Designing a minibinder for a bacterial dTTP/UTP pyrophosphatase

The surface we are covering on this bacterial dTTP/UTP pyrophosphatase consists of a helix rich in charged side chains, the beta strands beside it, and nearby loops. Our binder has 64 residues, with two helices and a short strand between them. All structures and binding outcomes here are computed predictions, and none comes from an assay.

Here is the target: MNTTPEILLASASPRRRQLLEHLHIPFVCTSCDVDETMPTDCSPEEAVLRIAARKACAARELPESEGRIIIAADTIVVLDGVIFGKPTDEEDARAMLQQLSGRKHYVHTGVCIFPPSGGSYTFCDTTEVLFYPLSEAAIDRYIRTGEPMDKAGAYGIQGDGAMLVEAIFGSYHNVVGLPISRLGQVLQSII

And here is the starting binder: RKSKKEEKKEIDKEFDKEFDKLFEEYYKKLKKNNGGGHTIYVFSEDSEELMEQLYEIYKKYFGQ

Predicted starting complex, target first:
Amino acid sequence: MNTTPEILLASASPRRRQLLEHLHIPFVCTSCDVDETMPTDCSPEEAVLRIAARKACAARELPESEGRIIIAADTIVVLDGVIFGKPTDEEDARAMLQQLSGRKHYVHTGVCIFPPSGGSYTFCDTTEVLFYPLSEAAIDRYIRTGEPMDKAGAYGIQGDGAMLVEAIFGSYHNVVGLPISRLGQVLQSII
Amino acid sequence: RKSKKEEKKEIDKEFDKEFDKLFEEYYKKLKKNNGGGHTIYVFSEDSEELMEQLYEIYKKYFGQ
């Protein structure tokens, strides 16, 4: 007897929470304790979708999922086929930023959705990102902000990380962490 | 005798083996839409049963 089901967002990311607000559908957030170790035996796109599916499955076990659309996501940064995760420390962040400097890289976000009515939806959205050449001083200044440490590839396009990015081709919000416009299109099939 | 940490590692390893193998098959069945330099994989009815099997594997190892 209901109109639009609510959403369970299987993410603790404040960025994904903020992006999801654009749908204007009530939601709750949860984190899921899944192994996010990135598979190395497949393409980056398959890897990120596999992790998103694991998170969605974990969320499906939770009481909060009852009657809700489950949405899980995972985001990776890829340079030359190599996946960059969150830096382990500032030296790792520096090494990542030095490698990304002056080059194009890809950001992939995998999304897995379980409607309460059954079925599933899976997609991967990809954005190409070009960095300015970065001096060591610019890298050091950015690292001192602390912004790199909880982000794939040691940067976020929001905040001070905006200064690193010369151009993007694809969804900006995908780089932030959730391709919200594509998600909205997909959800039209569920509602 | 194995510690709780060692038992958890073994469960994760067995889960990964089973889940990842089936996920590879699932991924091959997803429809692809390429537009403007994006790779977009979208659900297909052919893959829906495989995703339910993936969830059953998850429940087998981590379910209540």

Each candidate is built on the best design so far, which we call the template, and is judged against it. Changes are always made in the binder.

Candidate 1 has leucine in place of Phe23, lysine in place of Gly36 and histidine in place of Tyr41. Phe23, in the first helix, lies against the target's Glu46, Leu49, Arg50 and Ala53. Gly36, in a loop, grazes target Phe169, while Tyr41, on the strand, meets target Leu49, Phe123 and Cys124. What follows for predicted binding is severe impairment. The model cannot place the binder reliably; perhaps leucine covers too little of the target helix.

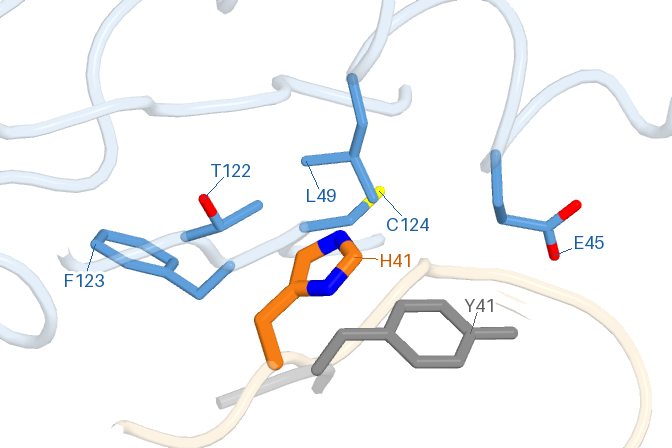
Histidine in place of Tyr41, overlaid on the earlier pose near target Leu49, Phe123 and Cys124, with the old side chain gray, the new orange and the target blue. Throughout, dashed lines are the polar contacts of just the one model drawn; a bond that most other predictions lack is treated as absent in the text.

Candidate 2 puts arginine in place of both Phe23 and Glu24, and asparagine in place of Tyr55. Phe23 covers the target helix, and Glu24 brushes target Glu46. Tyr55, in the second helix, rests on target Cys57, Arg60 and Glu61, hydrogen bonding to the glutamate. For predicted binding, these changes are very harmful. No dependable complex emerges, plausibly because broad aromatic contacts are gone and positive charge arrives near target Arg50.

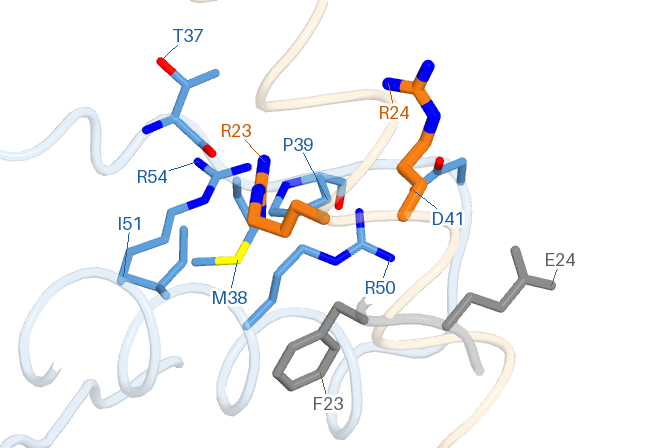
Arginine in place of Phe23 and Glu24, overlaid on the earlier pose near target Pro39, Arg50 and Arg54.

In candidate 3, we have glutamine in place of Phe15, which leans on target Arg54, and glutamate in place of Tyr55, the partner of target Glu61. Once these changes are made, the modelled interaction is badly undermined, and the binder's position becomes uncertain. An aromatic face suits arginine's flat, charged end, so Phe15 may be missed; the new glutamate might also repel Glu61.

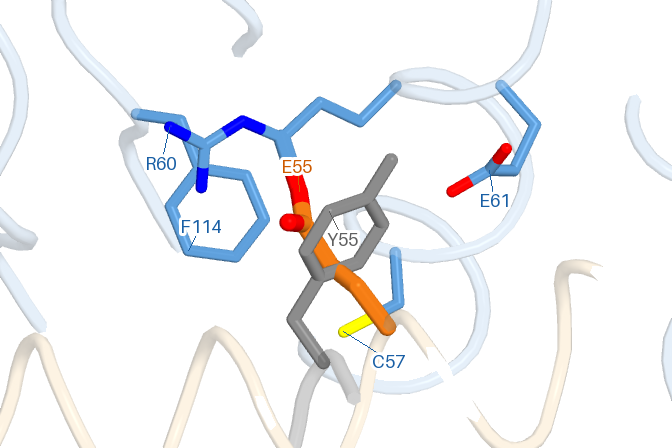
Glutamate in place of Tyr55, with target Cys57, Arg60 and Glu61.

Candidate 4 brings glutamate in place of Phe19, glutamine in place of Glu52 and phenylalanine in place of Tyr58. Phe19 touches target Arg54, Glu52 forms a salt bridge with target Arg60, and Tyr58 contacts target Cys57, Ala58 and Glu61. The model says this greatly weakens the interface, and it finds no convincing arrangement. Losing the Phe19 ring or the Glu52 charge could be responsible.

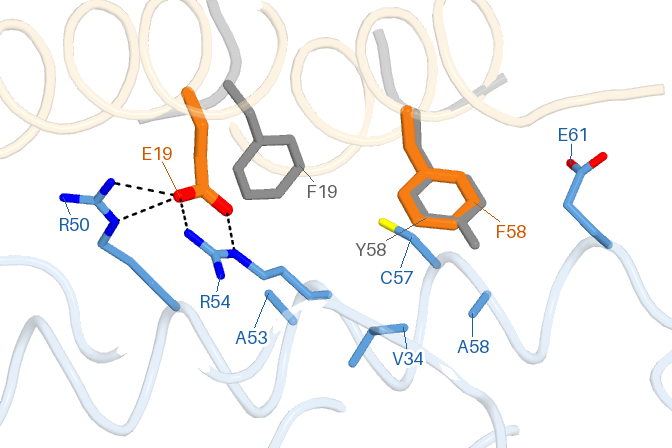
Phenylalanine in place of Tyr58 and glutamate in place of Phe19, with target Arg54, Cys57, Ala58 and Glu61.

Candidate 5 has tryptophan in place of Asp16, tyrosine in place of Thr39 and isoleucine in place of Tyr41. Asp16, in the first helix, pairs with target Arg54 but sits near the like charge of target Asp35. Thr39, in a loop, skims target residues 124 to 126, and Tyr41 reaches target Leu49, Phe123 and Cys124. On this prediction, binding would be much weaker. The docking is unreliable, so crowding by the new rings is only a guess.

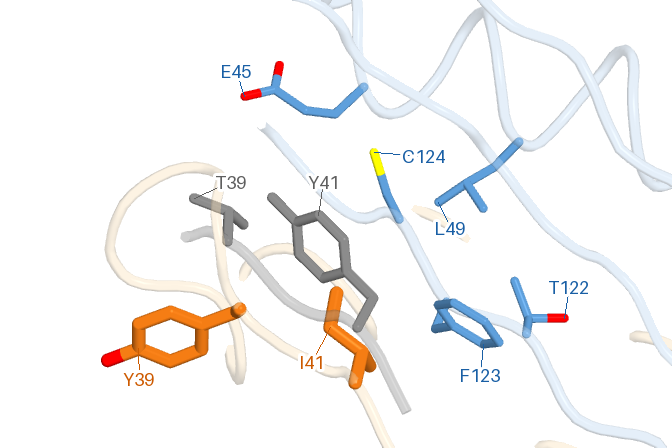
Isoleucine in place of Tyr41 and tyrosine in place of Thr39, overlaid on the earlier pose near target Leu49, Phe123 and Cys124.

Candidate 6 puts tyrosine in place of Phe23, arginine in place of Tyr41 and tyrosine in place of Phe62. Phe23 and Tyr41 share target Leu49, while Phe62, in the second helix, has no lasting target contact. What follows for predicted binding is enhancement, and this becomes the template. Tyr23 keeps the old ring's partners, Arg41 meets target Tyr121 instead of the strand residues Tyr41 touched, and Tyr62 still makes no regular contact. Binder Asp12 also reaches target Asp35. Tyrosine's polar tip may suit the charged surroundings of position 23, but the contacts do not single out a cause.

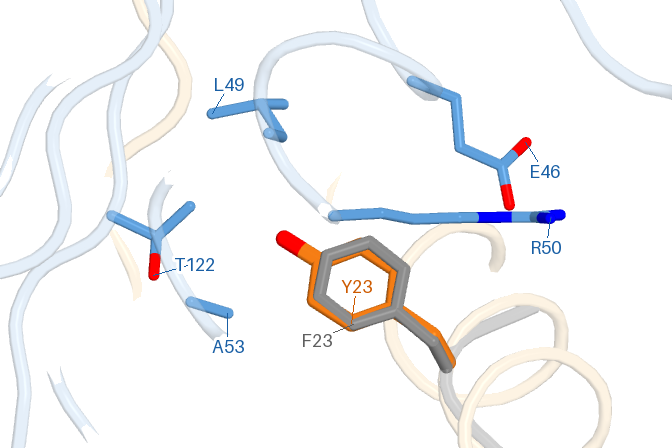
Tyrosine in place of Phe23, with target Glu46, Leu49, Arg50 and Ala53.

Candidate 7 restores phenylalanine in place of Tyr23, on the target helix, and adds methionine in place of Glu48, a second-helix residue that hydrogen bonds to the backbone of target Gly119. For binding, the pair is predicted to be very harmful. Phe23 keeps the same neighbours, and Met48 touches Gly119 without the hydrogen bond. Binder Asp12 leaves target Asp35, and binder Leu30 leaves target Thr122. Either lost polar group could matter.

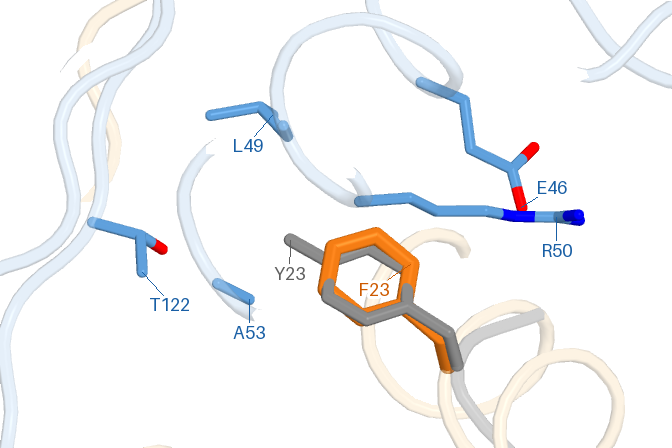
Phenylalanine in place of Tyr23, with target Glu46, Leu49, Arg50 and Ala53.

Candidate 8 has asparagine in place of Asp20, phenylalanine in place of Leu30 and tyrosine in place of Glu48. In the first helix, Asp20 forms salt bridges with target Arg50 and Arg54, and Leu30 touches target Thr122; Glu48 bonds to target Gly119. Once these changes are made, the predicted interaction is severely undermined, with no trustworthy placement. Asparagine has aspartate's shape without its charge, so lost attraction to the arginines is a likely contributor.

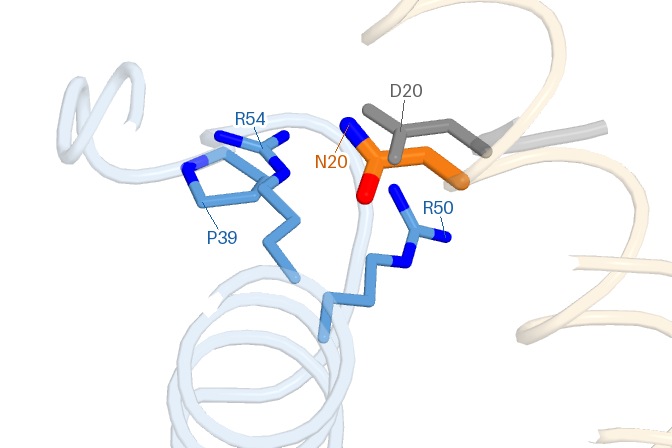
Asparagine in place of Asp20, overlaid on the earlier pose near target Arg50 and Arg54.

In candidate 9, we see histidine in place of Tyr27, a first-helix ring against target Glu46 and Leu49, and threonine in place of Glu48, beside target Gly119. The model says these changes greatly weaken the interface. The binder shifts: His27 hydrogen bonds to Glu46 but loses Leu49, binder Thr48 and Ser47 bond to the backbone of target Ser120, and binder Met51 gains target Ala53 and Cys112. Meanwhile, Tyr23 pulls away from target Glu46, Leu49 and Ala53. The new bonds apparently cannot repay the lost aromatic packing.

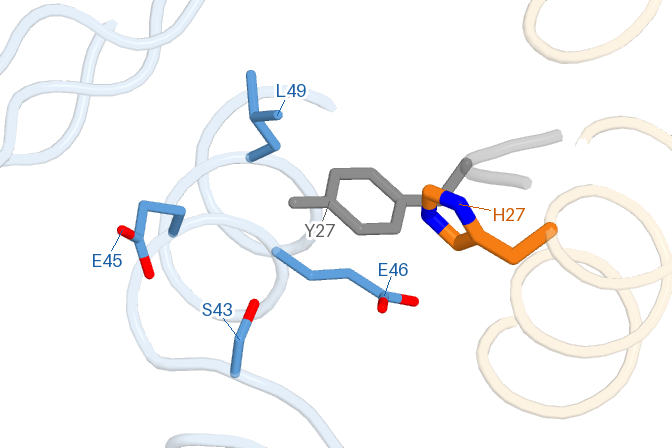
Histidine in place of Tyr27, with target Glu46 and Leu49.

Candidate 10 puts proline in place of Asp16, tyrosine in place of Asp20 and methionine in place of Glu52. These acids pair with the target's arginines: Asp16 with Arg54, Asp20 with Arg50 and Arg54, and Glu52 with Arg60. On this prediction, binding would be far weaker. No clear bound arrangement appears, perhaps because all these salt bridges vanish together and proline tends to disrupt a helix.

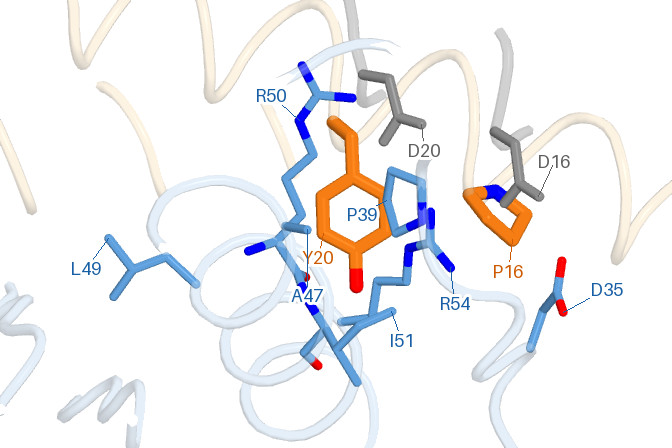
Tyrosine in place of Asp20 and proline in place of Asp16, overlaid on the earlier pose near target Asp35, Arg50 and Arg54.

Candidate 11 carries isoleucine in place of His38, threonine in place of Arg41 and tryptophan in place of Tyr58. His38, in a loop, now only grazes target Cys124 and Thr126; Arg41 touches target Tyr121, and Tyr58 rests on target Cys57, Ala58 and Glu61. What follows for predicted binding is heavy impairment, with the pose left in doubt. Threonine may be too short to reach Tyr121, or tryptophan too bulky for its site.

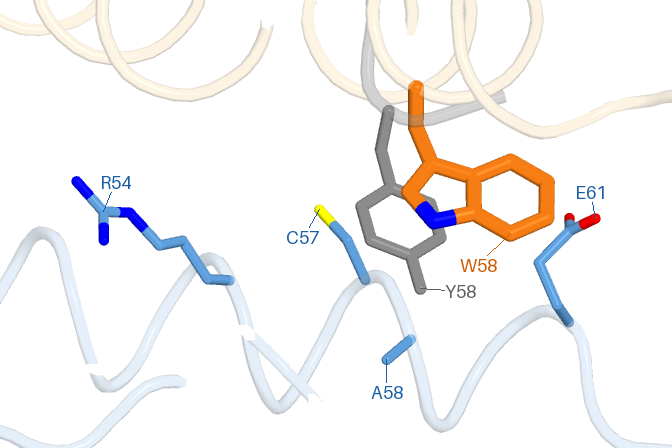
Tryptophan in place of Tyr58, overlaid on the earlier pose near target Cys57, Ala58 and Glu61.

Candidate 12 has arginine in place of Lys8, a first-helix residue brushing target Asp33, and serine in place of Tyr23, which spans target Glu46, Leu49, Arg50 and Ala53. For predicted binding, this is very harmful, and the model cannot settle the binder. Since the change at position 8 is mild, the missing ring is the likelier cause: a hydroxyl alone seems insufficient.

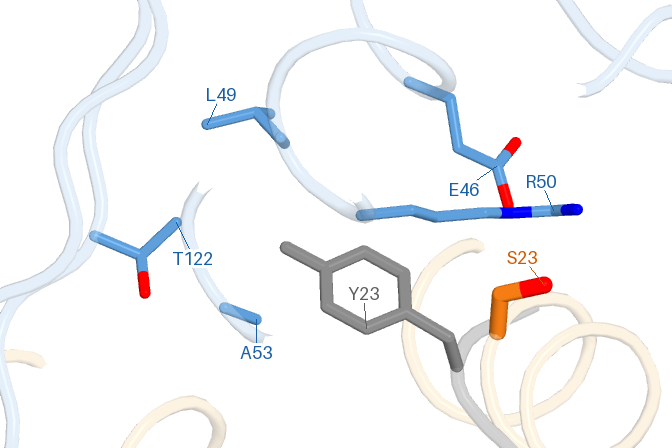
Serine in place of Tyr23, overlaid on the earlier pose near target Glu46, Leu49, Arg50 and Ala53.

Candidate 13 puts arginine in place of Asp16, which sits between target Arg54 and Asp35, and tyrosine in place of Ile40, a strand residue that now just skims target residues 122 to 124. Once these changes are made, the predicted interaction is strengthened, and we have a new template. Arg16 still touches target Arg54, trades the old salt bridge for one with target Asp35, and hydrogen bonds to target Thr37. Tyr40 makes only glancing contacts, now including target Leu49. Turning repulsion into attraction probably helps, although Arg16 is not tested alone.

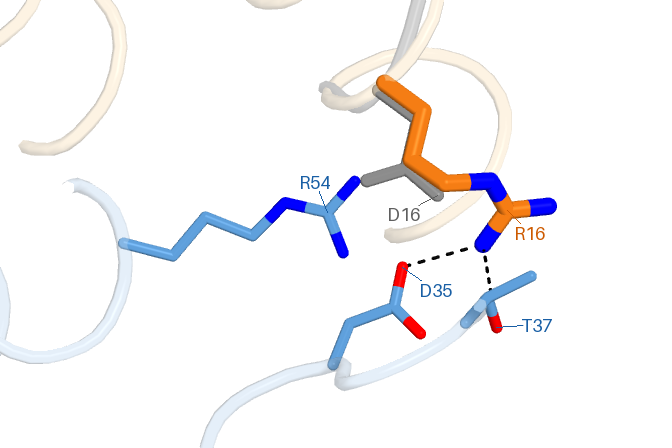
Arginine in place of Asp16, with target Asp35, Thr37 and Arg54.

Candidate 14 brings phenylalanine in place of His38, glutamate in place of Thr39 and lysine in place of Tyr55. His38 has no persistent target contact here, Thr39 brushes target Cys124, Asp125 and Arg182, and Tyr55 lies over target Cys57, Arg60 and Glu61. The model says the interface is greatly weakened, and offers no secure docking. Lysine could pair with Glu61, but it lacks a ring and might repel Arg60.

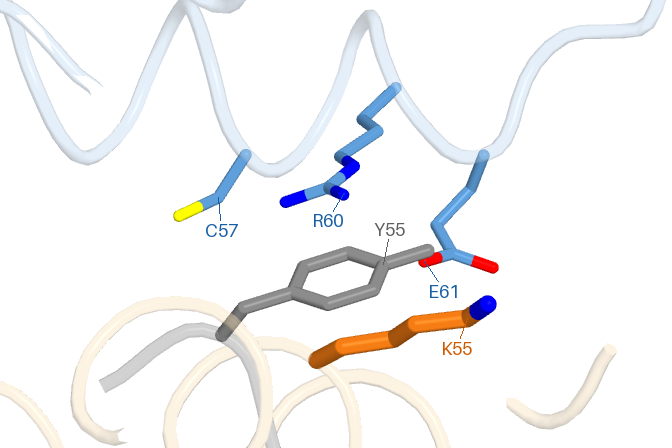
Lysine in place of Tyr55, with target Cys57, Arg60 and Glu61.

Candidate 15 has methionine in place of Tyr27, along with phenylalanine in place of His38 and lysine in place of Tyr55 again. Tyr27 covers target Glu46 and Leu49, His38 stays largely clear, and Tyr55 bonds to target Glu61. On this prediction, binding would be much weaker, and the placement is again doubtful. Glu39 is therefore not needed for such a loss; suspicion falls on the shared changes, especially Lys55.

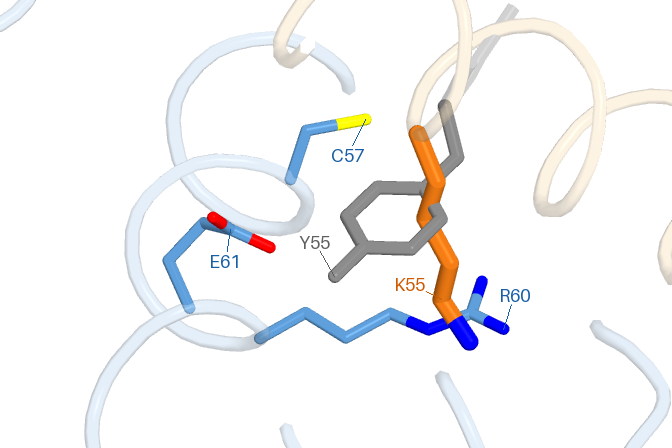
Lysine in place of Tyr55, overlaid on the earlier pose near target Cys57, Arg60 and Glu61.

Candidate 16 puts glutamate in place of Tyr23, the ring on the target helix, and lysine in place of Gly63, a tail residue grazing target Glu61. What follows for predicted binding is severe impairment, with no credible complex. Glutamate probably covers target Leu49 and Ala53 poorly, and it brings like charge toward target Glu46.

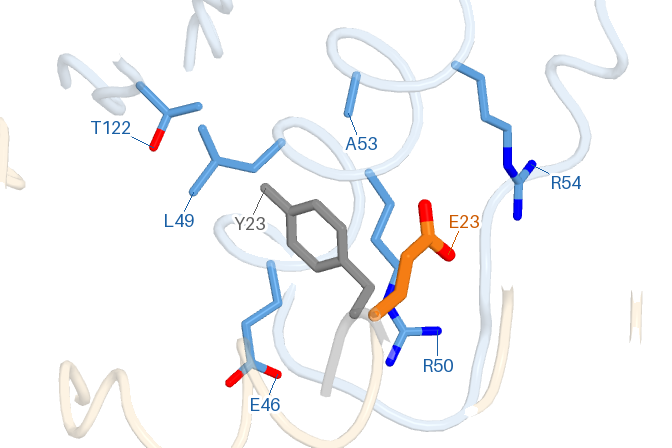
Glutamate in place of Tyr23, overlaid on the earlier pose near target Glu46, Leu49, Arg50 and Ala53.

The best design overall is candidate 13, which carries Arg16, Tyr23, Tyr40, Arg41 and Tyr62. It is predicted to bind better than the starting design, and its interface is modelled with confidence.

Its sequence is: RKSKKEEKKEIDKEFRKEFDKLYEEYYKKLKKNNGGGHTYRVFSEDSEELMEQLYEIYKKYYGQ

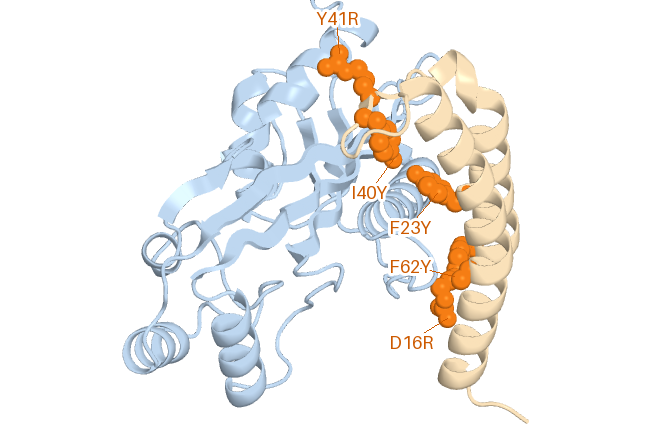
The final complex, with the target pale blue, the binder pale orange and side chains that differ from the start as orange spheres.

So what does this target want? With the caution that changes always come in groups, the predictions favor aromatic side chains along its helix: binder Phe15 and Phe19 at target Arg54, Tyr23 and Tyr27 around target Glu46 and Leu49, and Tyr55 and Tyr58 around target Cys57 and Glu61. They favor matched charges too, with binder Asp20 facing target Arg50 and Arg54, Glu52 facing Arg60, and Arg16 facing Asp35. Along the target's strands and adjoining loop, the best design keeps binder Tyr26 and Leu30 at Thr122, Met51 at Phe114, and Glu48 at Gly119.

The predictions discourage giving up the rings at binder positions 23 and 55, or the negative charges at 20 and 52. They also suggest avoiding extra hydrogen bonds that come at the price of aromatic packing on the target helix.